# Mutating a minibinder against Aphanomyces Mpv17

The target is protein Mpv17 from Aphanomyces: MRFRRPVFVRRLQSLASQTLYTSRARTWTSQYSTLLAKYPLLTKTLTSAALAGVGDIVCQLAIEDADAIDFRRLSVFTAVGGAYIAPLLHVSYGMLNRMFVGVTTTAVLQRVAVDQLVLTPAFFVSYFALMQTLSPTNVTIEDKLRQEWWPTVQANWIVWVPAQLLNFRFIRPSYQVLFSNVVSLFWNAYMSFVSHNEGATASRPHDSAARPP

The starting binder, and first parent sequence, is: SDDDLEELREQLRDLLGFFIPIYEEFHEGLQRLLPEIQQELAEAEAKIEADPGDEEAQEEAAELRKDIENARKILYHLAMSIGMMQAMLAAANQ

All structures and binding effects described here come from computed models of the complex, and none is measured.

1. The binder mutation F26W leaves predicted binding about the same. F26, on the first helix, rests against target L15 and A16, whereas tryptophan keeps only the contact with A16. Elsewhere, binder L12 gains target L42 and binder I74 gains target I57. The larger ring seems to offer no net advantage, and the parent sequence is kept.

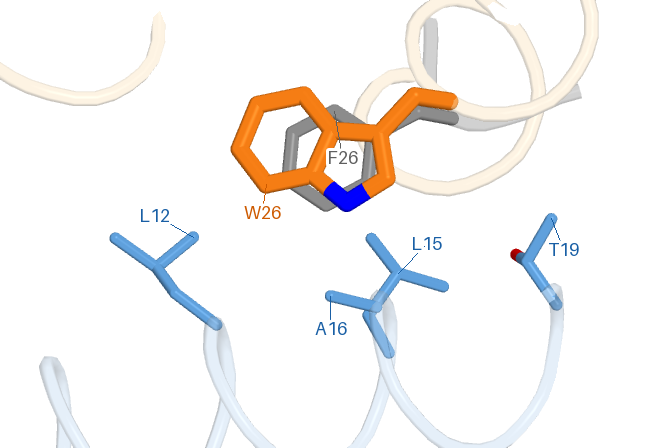
F26W, with the old side chain in gray, the new one in orange, and target L12, L15, A16 and T19 in blue. In every panel, a dashed line is a polar contact in that particular model; only those that persist from model to model count as bonds in the text.

2. Together, D14E and I74M are predicted to impair binding. In the parent sequence, D14 forms a salt bridge with target K38 and a hydrogen bond to target Y39, while I74 lies against target L12 and I69. Both replacements are longer and more flexible, which may spoil these fits. The mutant cannot be placed reliably on the target, however, and neither mutation can be singled out.

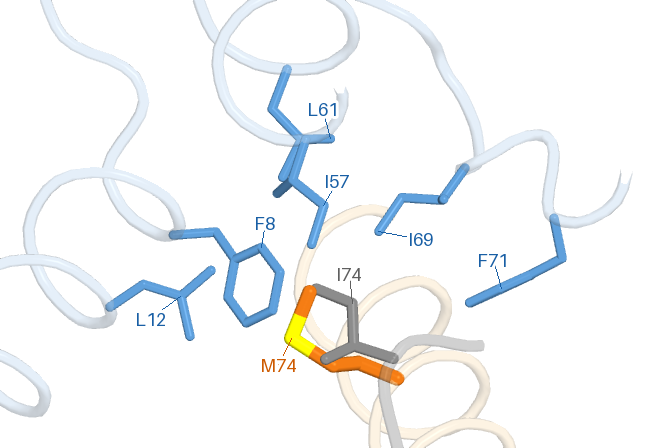
I74M among target F8, L12, I57, L61, I69 and F71.

3. With Q11W and G29L, the modelled interaction gets much weaker. Binder Q11 sits against target Y39 and L42, and G29 only grazes target L15. Both mutations add nonpolar bulk to the first helix and might keep it from seating, although the model gives no dependable arrangement in which to check this.

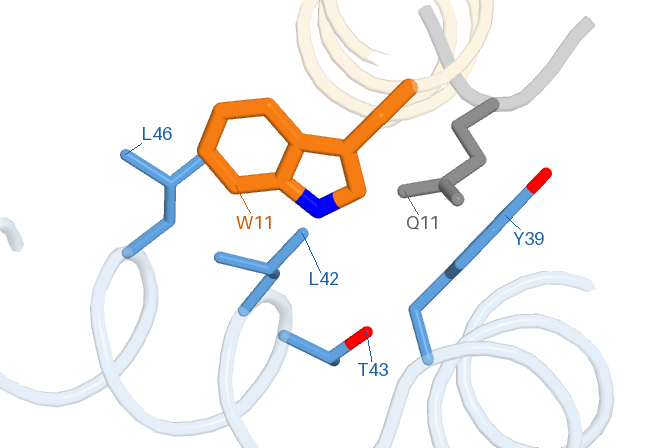
Q11W beside target Y39, L42, T43 and L46.

4. Q11L alone is predicted to impair binding severely. The mutant's position is uncertain, so the fate of the contacts with target Y39 and L42 is unknown. Leucine is close to glutamine in size, which suggests that the polar amide or the slimmer shape matters here, even beside hydrophobic neighbours.

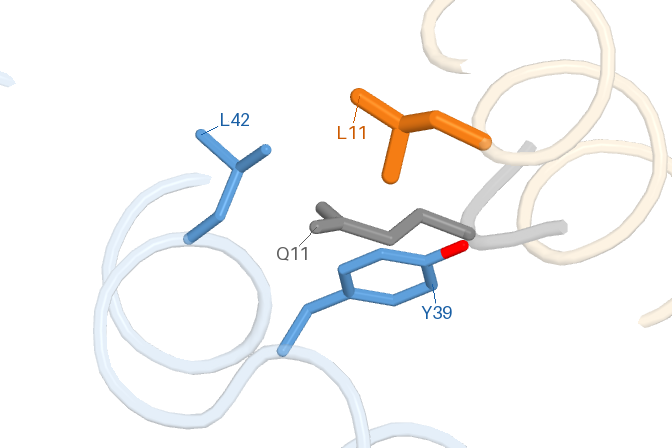
Q11L with target Y39 and L42.

5. Combining K66S with K73W makes the modelled interaction far weaker. These lysines of the second helix hold a target loop: K66 pairs with target D67, and K73 lies along target I69 and hydrogen-bonds to its backbone. Serine lacks the charge and reach of lysine, and tryptophan lacks its flexibility. Either loss could explain why no convincing complex emerges.

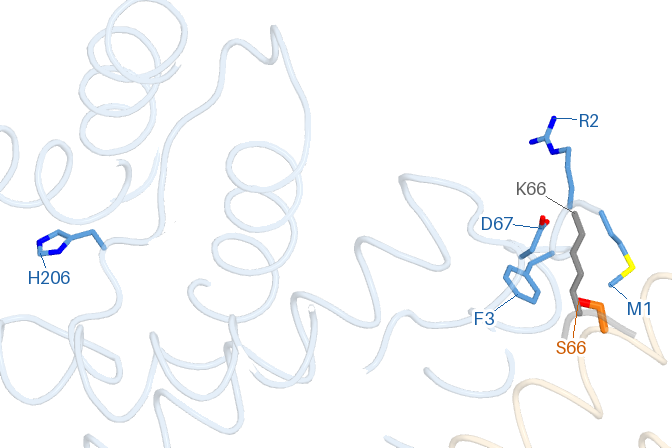
K66S with target M1, R2, F3, D67 and H206.

6. N70W is predicted to impair binding greatly. Binder N70 fits against target F8 and I69 and makes a hydrogen bond to the I69 backbone. A small amide suits a close approach to a loop's main chain, and a bulky indole probably cannot reproduce that geometry. The new contacts are too uncertain to read.

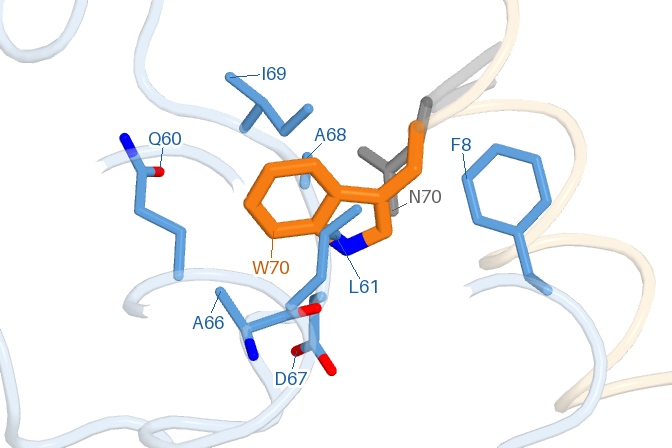
N70W laid onto the parent's pose, near target F8, L61, D67, A68 and I69.

7. The modelled interaction becomes much weaker with L15K. Binder L15 nestles among target L35, Y39, L42, T43 and L46, a largely nonpolar patch. Lysine would bring a charge into this patch with no acidic partner among those residues. That cost is the likely cause, though the mutant has no reliable placement to confirm it.

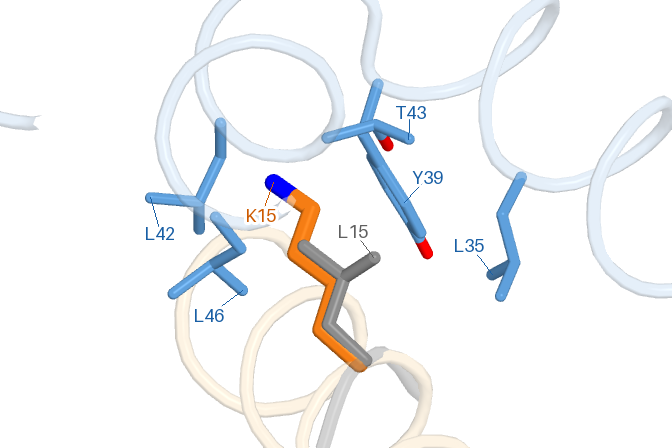
L15K laid onto the parent's pose, among target L35, Y39, L42, T43 and L46.

8. E10Y makes no appreciable difference to predicted binding. The binder gives up a salt bridge with target K38 and instead lays a tyrosine against target Y39, while binder N70 loses touch with target F8. The gains and losses may roughly cancel. The starting design remains the parent sequence.

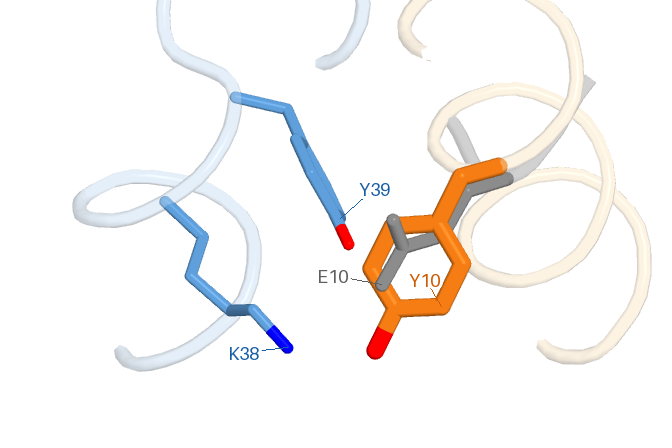
E10Y beside target K38 and Y39.

9. Y76A is predicted to improve binding greatly. Both tyrosine and alanine at this second-helix position touch target F71, but in the mutant, binder M80 also reaches that ring from one helical turn away. The tyrosine may have been obstructing a closer fit, so that trimming it lets a neighbour contribute. This mutant becomes the parent sequence.

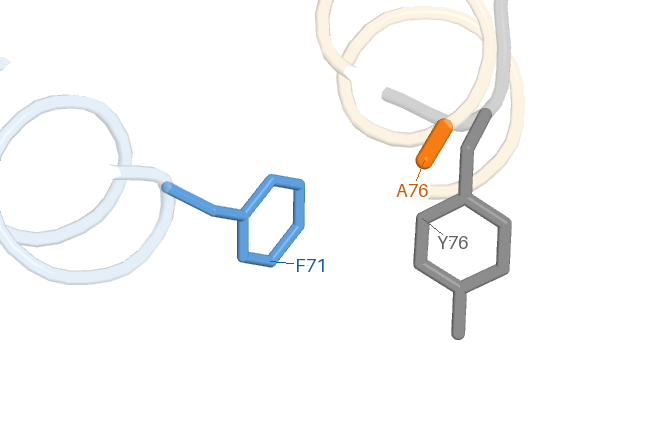
Y76A next to target F71.

10. With F26V and L30I, the modelled interaction gets stronger. F26 in the parent covers target L15, A16 and T19, whereas valine only skims L15. Position 30 shifts from target L15 to L12. Binder E25 trades target T19 for W28, I37 gains target R11, and I74 loses target L12. The first helix appears to settle differently, though the two mutations' effects cannot be separated. Both are carried forward with Y76A.

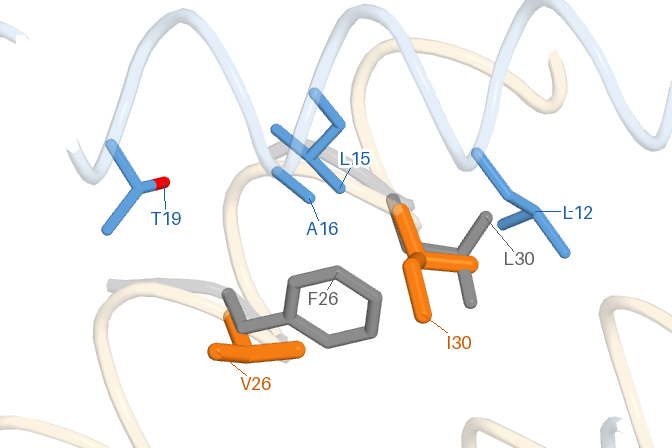
F26V and L30I with target L12, L15, A16 and T19.

11. The pair Y23W and D67E is predicted to impair binding. Tryptophan makes fuller contact with target A50 than tyrosine does, and glutamate at binder position 67 keeps target F8 while adding a salt bridge to target R11. These apparent gains do not explain the result, and neither mutation is kept.

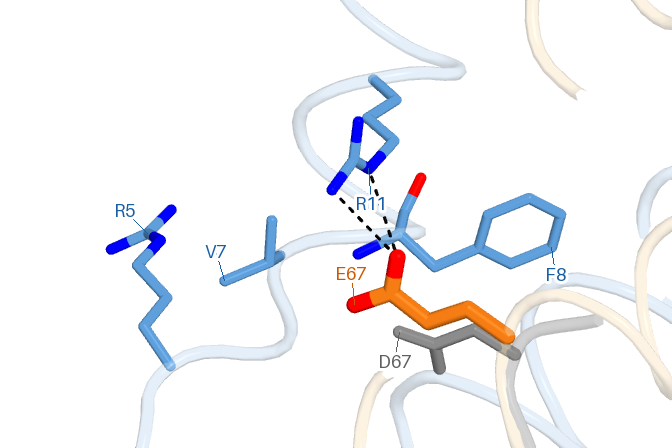
Binder D67E near target R5, V7, F8 and R11.

12. I74F makes the modelled interaction far weaker. In the current parent sequence, I74 sits in a hydrophobic cluster of target F8, I57 and I69. Phenylalanine is also nonpolar, so its larger, flatter shape is the probable difficulty. No trustworthy complex is obtained to show where the ring would go.

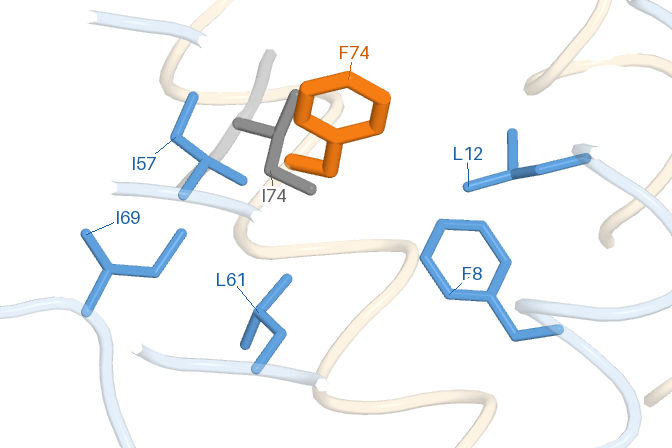
I74F among target F8, L12, I57, L61 and I69.

13. D14G is predicted to impair binding sharply. Aspartate bridges to target K38 and both touches and hydrogen-bonds to target Y39, whereas glycine merely brushes target L35. Binder Q11 replaces binder L12 against target L42, and N70 loses its hydrogen bond to the backbone of target D67. Removing a polar anchor probably accounts for much of the effect, and glycine may also loosen the helix.

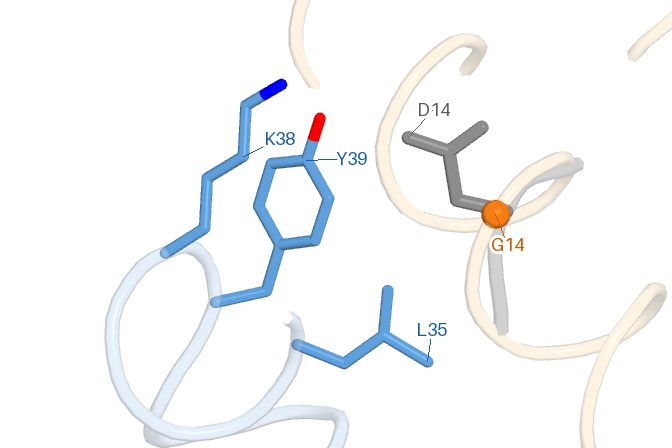
D14G with target L35, K38 and Y39.

14. The modelled interaction gets weaker with L33F. Leucine touches target R11, and the ring extends this contact to target F8 and L12. Binder E36 gains a salt bridge with R11 and E25 reaches target R24, but binder I37 loses its hold on R11. The ring may disturb its neighbours' fit, though the contacts give no clear explanation. L33 stays.

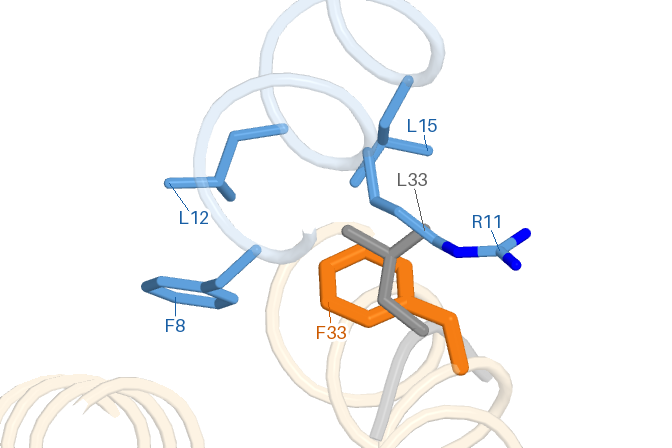
L33F beside target F8, R11, L12 and L15.

15. D67M and N70Y together are predicted to impair binding severely. Binder D67 lies against target F8. N70 now touches target F8, L61, A68 and I69, and hydrogen-bonds to the backbone of target D67 and I69. The mutant's placement is unreliable. An aromatic ring at position 70 is a plausible cause, given N70W, but D67M may contribute too.

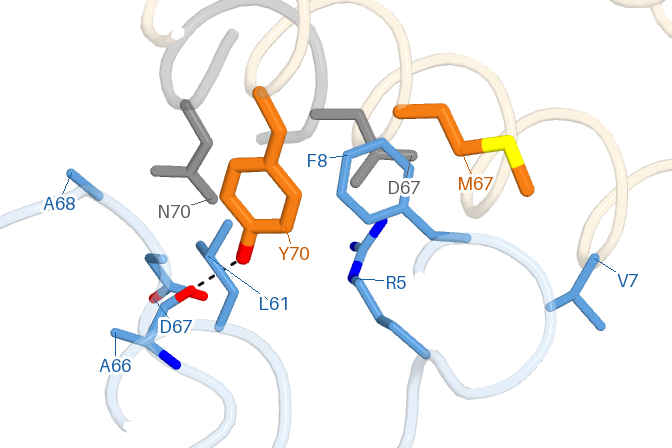
Binder N70Y and D67M with target residues including F8, L61, D67 and A68.

16. With N70R, the modelled interaction is much weaker. Arginine makes only glancing contact with target P6 and F8, and asparagine's hydrogen bonds to the target loop disappear. A new contact between binder E25 and target R24 does not compensate. Since arginine can also donate hydrogen bonds, the site seems to need asparagine's short reach as well as its polarity.

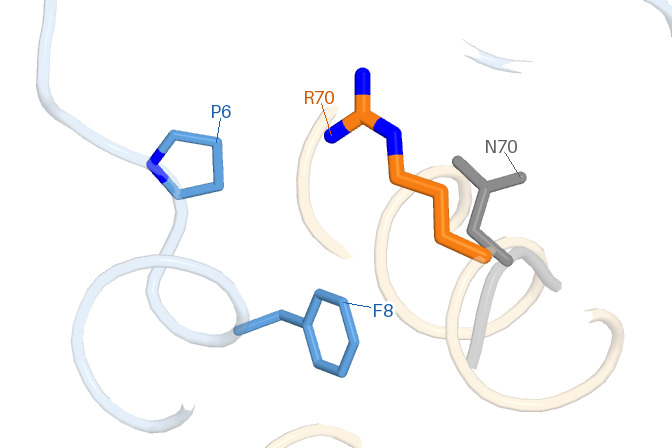
N70R near target P6 and F8, with the parent binder laid onto the mutant's pose.

17. L8F combined with I74F is predicted to impair binding greatly. Binder L8 scarcely reaches target L42, while I74 engages target F8, I57 and I69. The mutant yields no dependable complex. I74F alone has a similar effect and could account for this one, so little can be concluded about L8F.

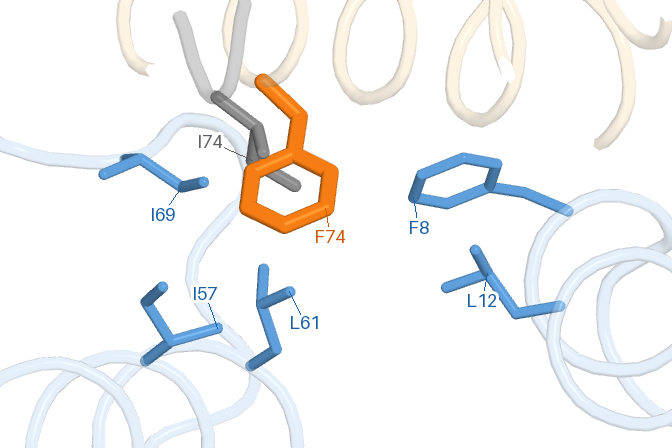
I74F in the double mutant, with target F8, L12, I57, L61 and I69.

18. L15V is predicted to improve binding. Valine keeps target Y39 and L42 but gives up leucine's contacts with target L35, T43 and L46, and binder Q11 gains contact with L42. Unlike lysine, valine preserves the nonpolar character of the site, and its smaller size may let the helix sit more comfortably. The mutation is kept.

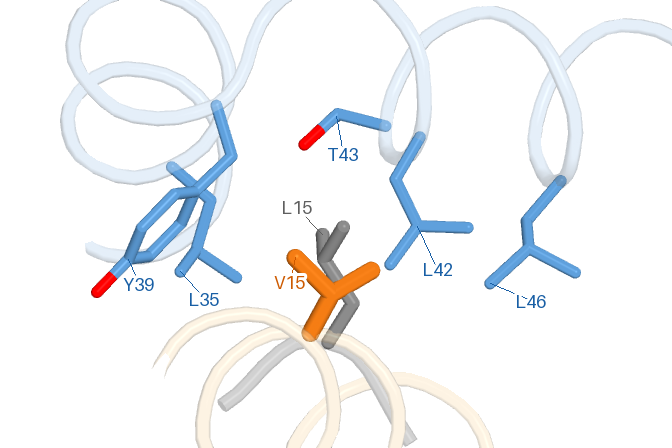
L15V among target L35, Y39, L42, T43 and L46.

The best design of the series carries L15V, F26V, L30I and Y76A. Its interface is modelled with confidence, and it is predicted to bind far better than the starting binder.

Its sequence is: SDDDLEELREQLRDVLGFFIPIYEEVHEGIQRLLPEIQQELAEAEAKIEADPGDEEAQEEAAELRKDIENARKILAHLAMSIGMMQAMLAAANQ

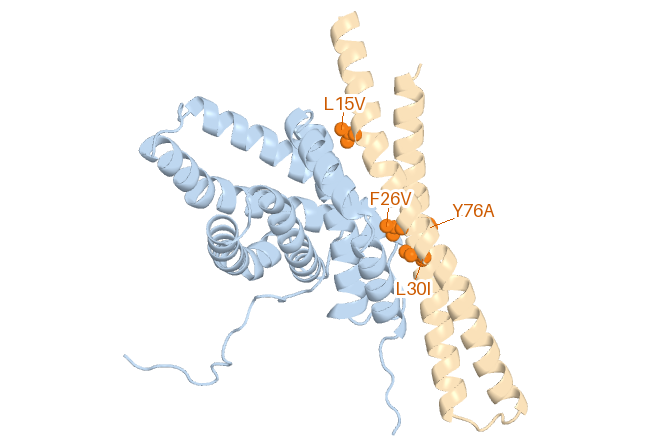
The final complex, with the target in pale blue, the binder in pale orange, and side chains that differ from the start as orange spheres.

The predictions favor a binder that combines compact nonpolar side chains with well-placed polar ones. On the first helix, they favor glutamine at 11, aspartate at 14 and valine at 15, gathered around target Y39 and L42, with V26 and I30 supported as a pair. Binder F18, F19 and I22 cover the surface around target W28 and L46, although no mutant tests them. L33, I37 and E40 meet target R11.

On the second helix, the models favor asparagine at 70 to bond with the backbone of target D67 and I69, and isoleucine at 74 to fit among target F8, I57 and I69. Lysines at 66 and 73, tested only together, hold the same loop. Alanine is preferred to tyrosine at 76, apparently because it lets binder M80 reach target F71.

The predictions argue against a positive charge at binder position 15, glycine at 14, leucine at 11, and bulkier side chains at 33, 70 and 74. Added contacts alone are a poor guide for this target: every mutant with stronger predicted binding makes a side chain smaller while leaving the polar anchors in place.